# Fitting an antibody to a DUF448 domain-containing protein

How can one binding surface satisfy charged side chains, exposed backbone and oily patches at once? This largely helical site, on a DUF448 domain-containing protein from an Actinomycetes bacterium, presents all three. Covering nonpolar surface is generally favorable, but polar groups that lose their water need new partners.

Target sequence: MSQLDSQFPVRSCIGCRKKANPSALIRVVLIDGKLIPDIKGGAPGRGAWLHKKCAEGAISRGAFRFALKLNNKVHDGAIDVSELLEFLKS

Starting antibody Fv: VH: EVQLVESGGGLVKPGGSLRLSCAASGFTSSVIGMHWVRQTPEKRLEWVATIFLTTDTTYFPDSVKGRFTISRDNAKNSLYLQMNSLRAEDTAVYYCARYPAGLSPSGDDGMNVWGQGTTVTVSS VL: DIVMTQTPLSLSVTPGQPASISCKSSQRLLGLYGISYLNWYLQKPGQSPQLLIYYASKRASGVPDRFSGSGSGTDFTLKISRVEAEDVGVYYCMQRETDPLTFGGGTKVEIK

Structure prediction before any mutation:
């Protein structure tokens, strides 16, 4: 399958649900109640993967809260999106 | 505390154009997206546009795609719906509405603030 | 597009009696992680729509507990345990599972 990179496992975008190579996606982690883009890789904990363009839709649907709840302990309070939103502007 | 006020509705002939405004009072940085929803004379509700406010990404259903566009003026805290090539079936009350971010278990995840609406009539 | 079908089209209810409104989707609303992205809205006479229920069963802020939502998959229900005069209006379900966002045709609730 020439569309898939066999070097890395295929991931599903939490926004659009389409499968893609990790190279086409960003990883976002929850640290101290903040959504942090894991650009360099290796941030501890489980992450959510998504297309950059899908991030605002995912925020709107609460997709990060549900995805991270299933994979990591989820903070019960409000989640701070300010760093992710700044990243989307760049 | 947040209020939305639509304006710019009126009577227009088929093929004409109209620009609707949605003025927001209050802080808009806590808002992820804004929607336009219309209500037909038969009282059906139809989604017509979304804008996500960080990237200005816009979405439209096929029924209006290519005819309607969204823009905004951050200095005036206003959102605009430009409607071109209007048809009789575009006759409706047009609402703007906002979503809060769905990031808290206690936060409402829906269109929880709506304007009062502005009426568009497309008639010969 | 997901078609949302509401029944009945109208209800005439004696005050204090229960009411039940059905909303059926043309496709399953089993969203990400099992969350049903289904909202209920009430439009009172002369007013804009207001959010009542989200995630099929969660009451929005300020909504009295006589309103309850239930259902999953394709079948969803809004119940009013004891209808009051202020509950008069048109009730709409809406799915936000996939674009385009689509509403049910509405159910008019009246007091008889």
């Amino acid at each position: 399958m020439s569309q898939l990179d066999s070097q890395f496992p295929v991931r599903s975008c939490i926004g659009c649900r389409k499968k893609a190579n990790p190279s086409a996606l960003i990883r976002v982690v929850l640290i101290d109640g903040k959504l942090i883009p894991d650009i360099k890789g290796g941030a501890p904990g489980r992450g959510a993967w998504l297309h950059k363009k899908c991030a605002e839709g995912a925020i709107s649907r609460g997709a990060f809260r549900f995805a991270l709840k299933l994979n990591n302990k989820v903070h019960d309070g409000a989640i701070d999106v300010s760093e992710l939103l700044e990243f989307l502007k760049s | 505390e947040v209020q939305l006020v639509e304006s710019g509705g009126g009577l227009v002939k088929p093929g004409g154009s109209l620009r609707l405004s949605c003025a927001a009072s209050g802080f808009t940085s806590s808002v992820i997206g804004m929607h336009w929803v219309r209500q037909t004379p038969e009282k059906r509700l139809e989604w017509v546009a979304t804008i996500f406010l960080t990237t200005d990404t816009t979405y439209f259903p096929d029924s209006v795609k290519g005819r309607f566009t969204i823009s905004r003026d951050n200095a005036k805290n206003s959102l605009y719906l430009q409607m071109n090539s209007l048809r009789a079936e575009d006759t409706a009350v047009y609402y703007c509405a906002r979503y809060p971010a769905g990031l808290s278990p206690s936060g409402d995840d829906g269109m929880n603030v709506w304007g009062q609406g502005t009426t568009v009539t497309v008639s010969s | 597009d997901i078609v949302m079908t509401q029944t009945p089209l109208s209800l005439s209810v004696t005050p204090g009696q229960p009411a039940s409104i059905s909303c059926k989707s043309s496709q399953r609303l089993l969203g990400l992680y099992g969350i049903s992205y289904l909202n209920w809205y009430l439009q009172k006479p002369g007013q804009s729509p207001q959010l009542l229920i989200y995630y099929a069963s969660k009451r929005a802020s300020g909504v009295p507990d006589r309103f309850s939502g239930s259902g999953s998959g394709t079948d969803f229900t809004l119940k009013i345990s004891r209808v009051e005069a202020e509950d008069v209006g048109v009730y709409y379900c809406m799915q936000r599972e996939t674009d385009p966002l689509t509403f049910g045709g509405g159910t008019k609730v009246e007091i008889k």

The structures and binding outcomes of the variants ranked here are all computed, with no measurements behind them. Numbering runs sequentially along each chain, without an antibody numbering scheme. Each step edits the working design, the best so far, and is compared with it.

## Step 1

What happens with serine in place of heavy-chain Tyr99?

Prediction: Computed binding is about the same. This CDR-H3 tyrosine only grazes target Ser60, as does serine, so the ring seems to contribute little here. The edit is not kept.

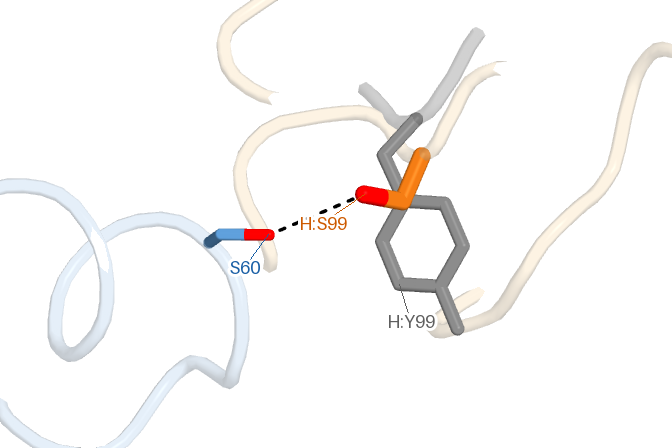
Serine (orange) in place of heavy-chain Tyr99 (gray), with target Ser60 (blue). Throughout, dashed lines are the polar contacts of just the one model drawn; the description keeps to bonds found in a majority of the models.

## Step 2

How does tyrosine in place of heavy-chain Phe52 fare?

Prediction: Predicted binding is essentially unchanged. Either ring, projecting from CDR-H2, lies against target Glu56 and Gly57. Elsewhere, heavy-chain Gly102 gains a backbone hydrogen bond with target Ser60, without evident benefit. The hydroxyl appears tolerated, but phenylalanine stays.

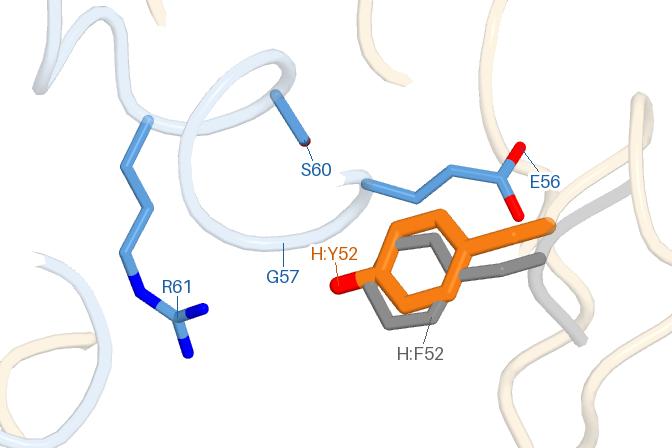
Tyrosine in place of heavy-chain Phe52, with target Glu56, Gly57, Ser60 and Arg61.

## Step 3

What follows from glycine in place of heavy-chain Ser104 and phenylalanine in place of light-chain Leu32?

Prediction: Computed binding holds level. Heavy-chain position 104 scarcely reaches the target with either residue. In CDR-L1, leucine rests on target Ile14, whereas phenylalanine rests on target Arg17, perhaps an even trade. Neither edit is kept.

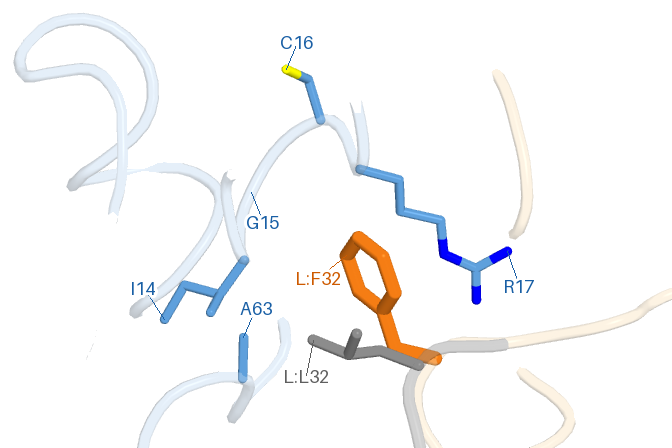
Phenylalanine in place of light-chain Leu32, with target Ile14, Gly15, Cys16 and Arg17.

## Step 4

What about lysine in place of heavy-chain Ile32, with tyrosine in place of light-chain Gly31?

Prediction: This is a far poorer predicted binder. The CDR-H1 isoleucine sits against target Glu56, Ile59 and Ser60, while the glycine just brushes target Arg17. The variant cannot be placed reliably. Burying a charge or crowding the light-chain loop could be responsible, and both edits are dropped.

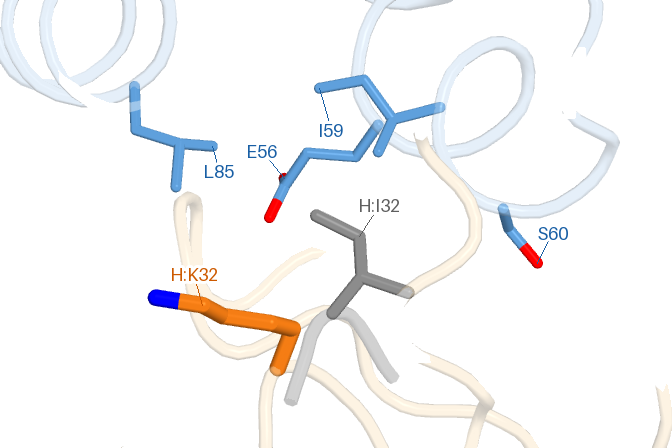
Lysine in place of heavy-chain Ile32, overlaid on the earlier pose with target Glu56, Ile59, Ser60 and Leu85.

## Step 5

How does the design respond to asparagine in place of heavy-chain Thr54 and glutamine in place of light-chain Glu97?

Prediction: Computed binding goes down. The threonine hydrogen-bonds to target Glu56 through both side chain and backbone, and the glutamate forms a salt bridge with target Arg17. Asparagine changes the bonding geometry and glutamine removes the charge. Either could matter, but the variant has no dependable pose to inspect. Neither edit is kept.

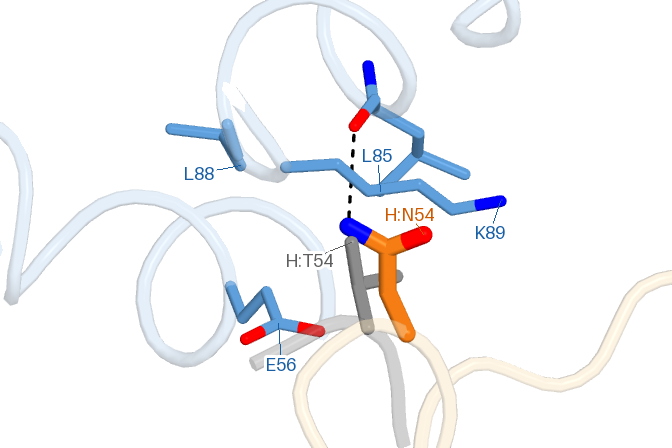
Asparagine in place of heavy-chain Thr54, with target Glu56, Leu85, Leu88 and Lys89.

## Step 6

What is the effect of lysine in place of heavy-chain Phe52 and aspartate in place of light-chain Leu32?

Prediction: The variant is much less likely to bind, by the model. The original side chains cover target Glu56 and Gly57, and target Ile14, respectively. The new arrangement is uncertain, but charged replacements plausibly cost more to strip of water. Their separate effects are unknown, and both are discarded.

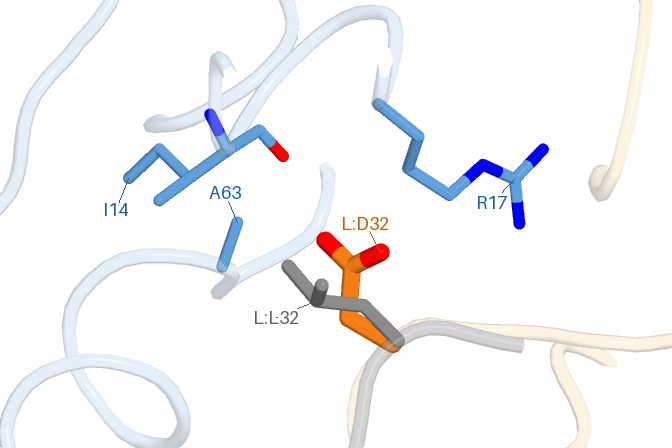
Aspartate in place of light-chain Leu32, with target Ile14, Arg17 and Ala63.

## Step 7

What comes of glycine in place of heavy-chain Ser104 with phenylalanine in place of light-chain Tyr33?

Prediction: Modelled binding hardly moves. Heavy-chain position 104 remains marginal. The CDR-L1 tyrosine contacts target Phe66, Ala67 and Leu70; phenylalanine keeps the first two and adds target Ile14 and Ala63. This nonpolar patch seems not to need the hydroxyl. The working design stays as it is.

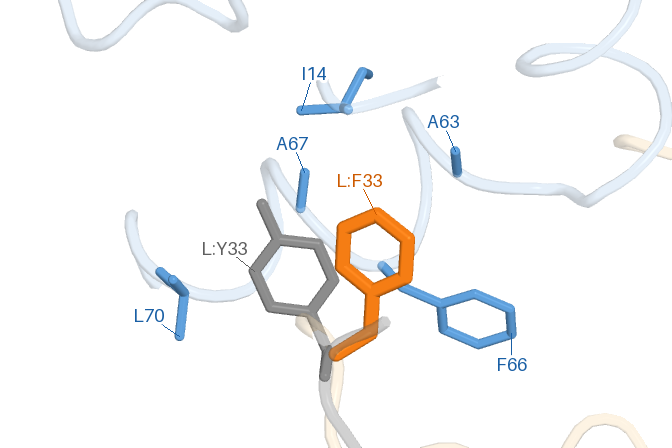
Phenylalanine in place of light-chain Tyr33, with target Ile14, Ala63, Phe66, Ala67 and Leu70.

## Step 8

What does leucine in place of heavy-chain Phe52 do?

Prediction: Predicted binding is greatly reduced. Phenylalanine lies over target Glu56 and Gly57, while the leucine variant yields no trustworthy pose. Since tyrosine is tolerated, the likely requirement is a flat aromatic face against the helix, where glycine leaves the backbone exposed. Hydrophobicity alone seems insufficient, and phenylalanine stays.

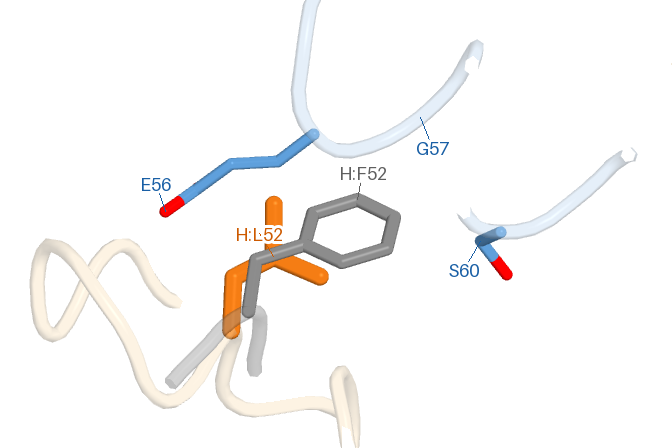
Leucine in place of heavy-chain Phe52, with target Glu56, Gly57 and Ser60.

## Step 9

How do histidine in place of heavy-chain Thr55 and serine in place of heavy-chain Gly102 fare together?

Prediction: Computed binding falls steeply. The threonine hydrogen-bonds to target Glu56, and the glycine bonds backbone to backbone with target Ile59. Larger residues might obstruct either close approach, though the variant's placement is too uncertain to tell. Both edits are set aside.

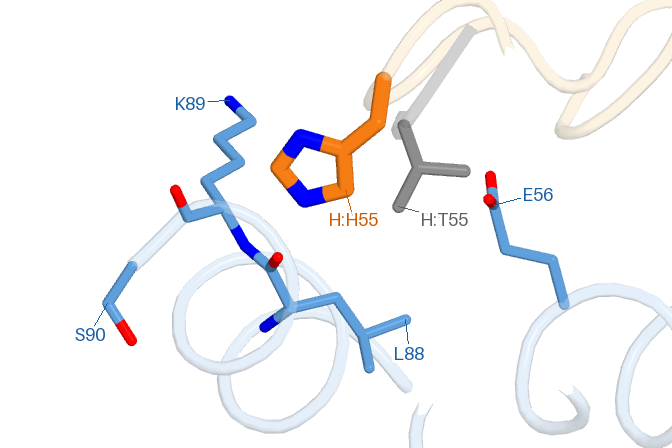
Histidine in place of heavy-chain Thr55, overlaid on the earlier pose with target Glu56, Leu88 and Lys89.

## Step 10

What happens with asparagine in place of heavy-chain Ala101 and glutamate in place of heavy-chain Asp108?

Prediction: This is a better predicted binder. The alanine skims target Ile59, and asparagine also skims target Ser60 and Val81. Heavy-chain position 108 has no lasting contact either way.

Nearby, heavy-chain Gly102 gains a backbone hydrogen bond with target Ser60, and heavy-chain Tyr99 and Leu103 settle against target Ser60 and Gly62, respectively. Losses include the salt bridge from light-chain Asp99 to target Arg61. CDR-H3 may sit better overall, though neither edit can be credited alone. Both enter the working design.

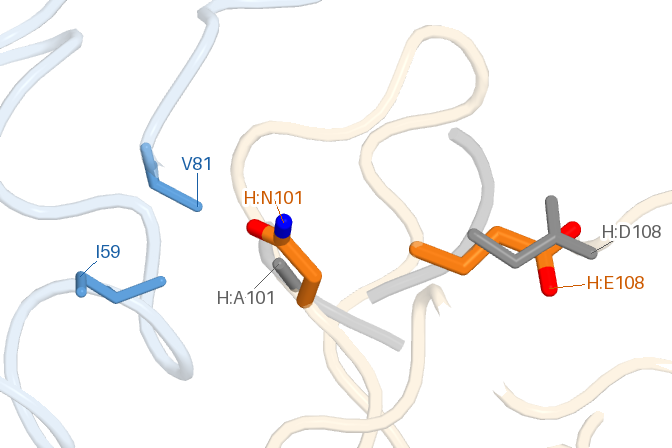
Asparagine and glutamate in place of heavy-chain Ala101 and Asp108, with target Ile59 and Val81.

## Step 11

What follows from leucine in place of heavy-chain Pro105 and glutamate in place of light-chain Tyr37?

Prediction: The pair is expected to hurt binding badly. Proline's contacts with target Gly77 and Ala78 give way to leucine's with target Arg65 and Ile79. The tyrosine leans on target Arg61 and hydrogen-bonds to its backbone, whereas glutamate hardly reaches it despite the complementary charge. The pose shifts, and heavy-chain Gly102 loses its bonds with target Ile59 and Ser60. These losses probably outweigh the gains. Neither edit is kept.

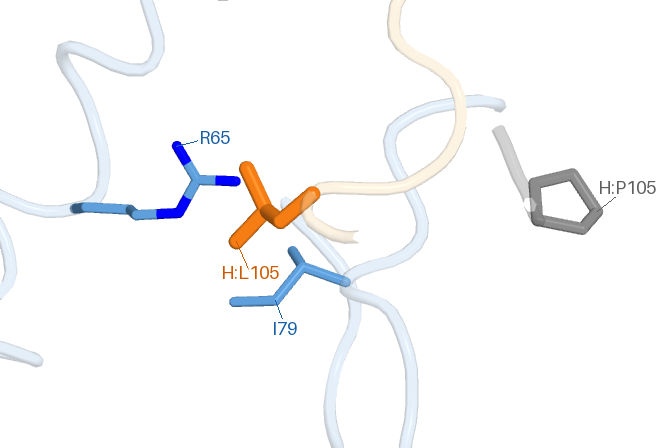
Leucine in place of heavy-chain Pro105, with target Arg65 and Ile79 and the old binder overlaid on the new pose.

## Step 12

What about methionine in place of heavy-chain Ile32 and threonine in place of heavy-chain Pro100?

Prediction: Predicted binding is reduced. The isoleucine touches target Glu56, Ile59, Ser60 and Leu85, and the proline's backbone hydrogen-bonds to target Ser60. Neither replacement holds a steady contact. Trading a branched side chain and a rigid ring for more flexible residues may loosen the fit. Both edits are dropped.

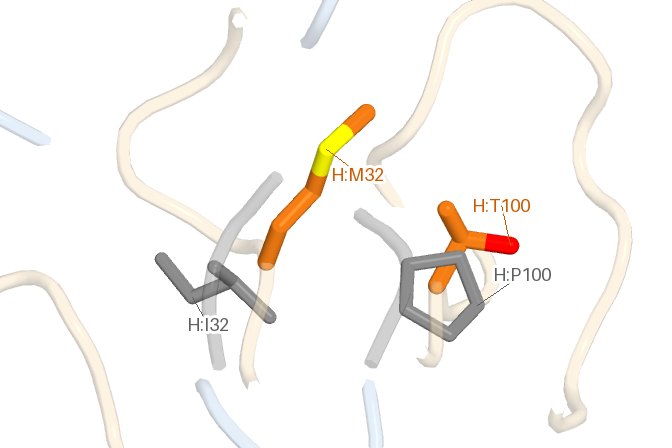
Methionine and threonine in place of heavy-chain Ile32 and Pro100, with the old binder overlaid on the new pose.

## Step 13

What does phenylalanine in place of light-chain Tyr33 do by itself?

Prediction: Computed binding stays much the same. Both rings meet target Phe66 and Ala67, and phenylalanine adds target Ile14. This isolated edit supports the view that the hydroxyl is dispensable, but it is not carried forward.

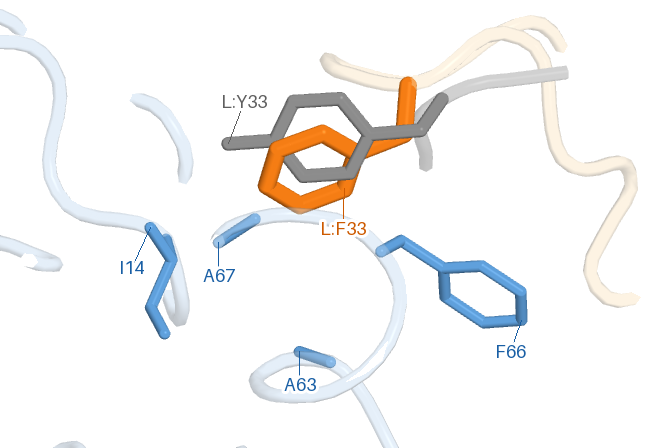
Phenylalanine in place of light-chain Tyr33, with target Ile14, Ala63, Phe66 and Ala67.

## Step 14

How does serine in place of heavy-chain Tyr99 fare in the current working design?

Prediction: Computed binding goes up. Tyrosine now presses against target Ser60, while serine only brushes it, so the contacts offer no clear explanation. The same edit is neutral in step 1, suggesting that a small residue suits CDR-H3 once the edits of step 10 are present. Serine is kept.

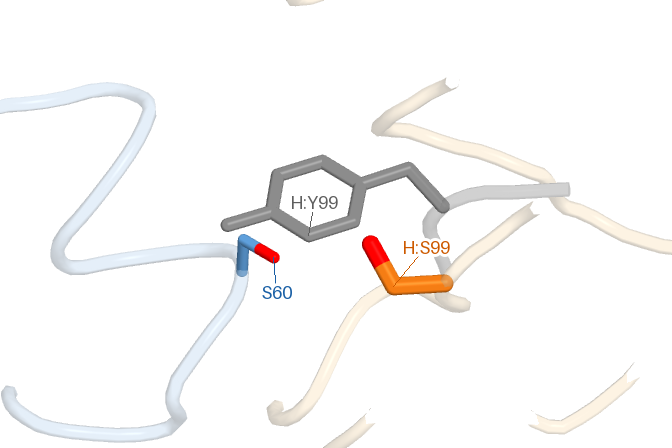
Serine in place of heavy-chain Tyr99, with target Ser60.

## Step 15

What is the effect of glycine in place of heavy-chain Leu103?

Prediction: The result is a poorer predicted binder. Leucine nestles among target Ile59, Gly62, Phe64, Arg65, Ile79 and Val81, and its backbone hydrogen-bonds to that arginine. Glycine retains only glancing contacts, presumably leaving this largely hydrophobic pocket unfilled. Leucine stays.

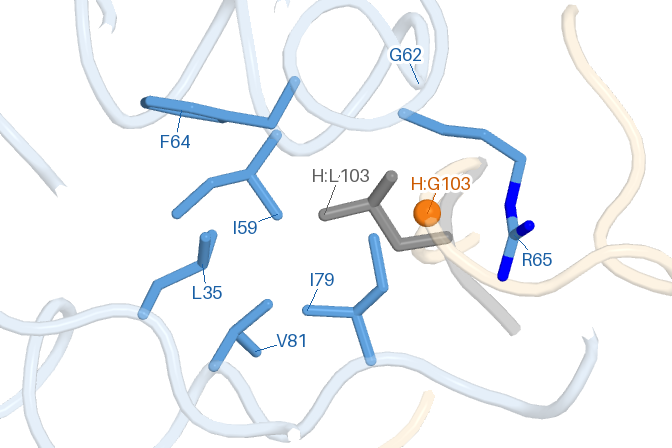
Glycine in place of heavy-chain Leu103, with target Ile59, Gly62, Phe64, Arg65, Ile79 and Val81.

## Step 16

What comes of leucine in place of heavy-chain Pro105 with glutamate in place of light-chain Pro100?

Prediction: Predicted binding is improved. The heavy-chain proline now rests on target Ala78, and leucine covers target Gly77 too. Light-chain position 100 has no stable contact before or after, but its neighbor Asp99 regains the salt bridge with target Arg61. The backbone of heavy-chain Gly102 also bonds to target Arg65.

Removing either proline might let a loop adjust. The leucine is evidently acceptable here, which casts suspicion on the light-chain edit in step 11. Both present edits join the working design.

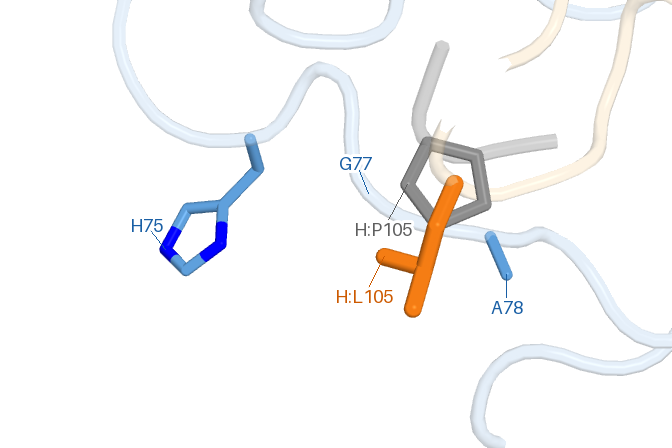
Leucine in place of heavy-chain Pro105, with target His75, Gly77 and Ala78.

## Step 17

How does the design respond to valine in place of both light-chain Tyr33 and Ile35?

Prediction: Modelled binding is about level. Light-chain Val33 only grazes target Phe66, where tyrosine covers both it and target Ala67. Light-chain Val35 preserves isoleucine's contact with that phenylalanine. New hydrogen bonds, from heavy-chain Ser99 to target Ser60 and from the heavy-chain Ser104 backbone to target Arg65, may compensate. Neither edit is kept.

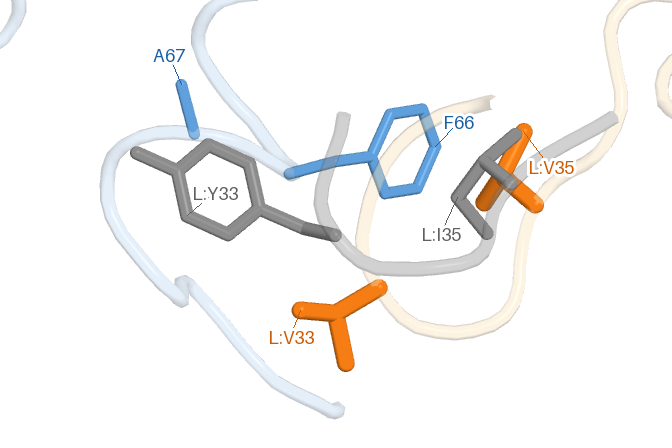
Valine in place of light-chain Tyr33 and Ile35, with target Phe66 and Ala67.

## What this target wants

The best design comes from step 16 and is a far better predicted binder than the start. It carries heavy-chain Ser99, Asn101, Leu105 and Glu108, plus light-chain Glu100.

Final design: VH: EVQLVESGGGLVKPGGSLRLSCAASGFTSSVIGMHWVRQTPEKRLEWVATIFLTTDTTYFPDSVKGRFTISRDNAKNSLYLQMNSLRAEDTAVYYCARSPNGLSLSGEDGMNVWGQGTTVTVSS VL: DIVMTQTPLSLSVTPGQPASISCKSSQRLLGLYGISYLNWYLQKPGQSPQLLIYYASKRASGVPDRFSGSGSGTDFTLKISRVEAEDVGVYYCMQRETDELTFGGGTKVEIK

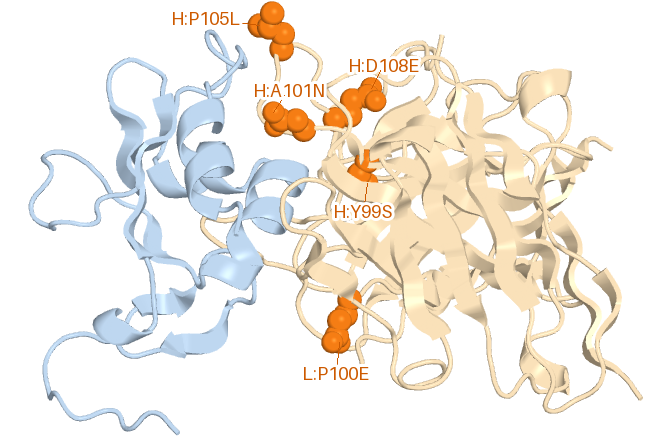
The final complex, with the target pale blue, the binder pale orange and side chains that differ from the start as orange spheres.

The predictions most directly favor an aromatic ring at heavy-chain position 52, over target Glu56 and Gly57, and a pocket-filling leucine at heavy-chain position 103. A small serine at heavy-chain position 99 is favored only after the other changes to its loop in step 10.

With less certainty, since the edits are paired, they favor keeping heavy-chain Ile32 against the helix, heavy-chain Thr54 and Thr55 as hydrogen-bond partners for target Glu56, and heavy-chain Pro100 and Gly102 for backbone bonds around target Ser60. Light-chain Tyr37 and Asp99 meet target Arg61, and light-chain Glu97 pairs with target Arg17. Light-chain positions 32, 33 and 35 accept the nonpolar alternatives tried.

The predictions argue against losing the ring at heavy-chain position 52, emptying the leucine's pocket and, more tentatively, putting charges at packing positions or enlarging residues that make close hydrogen bonds.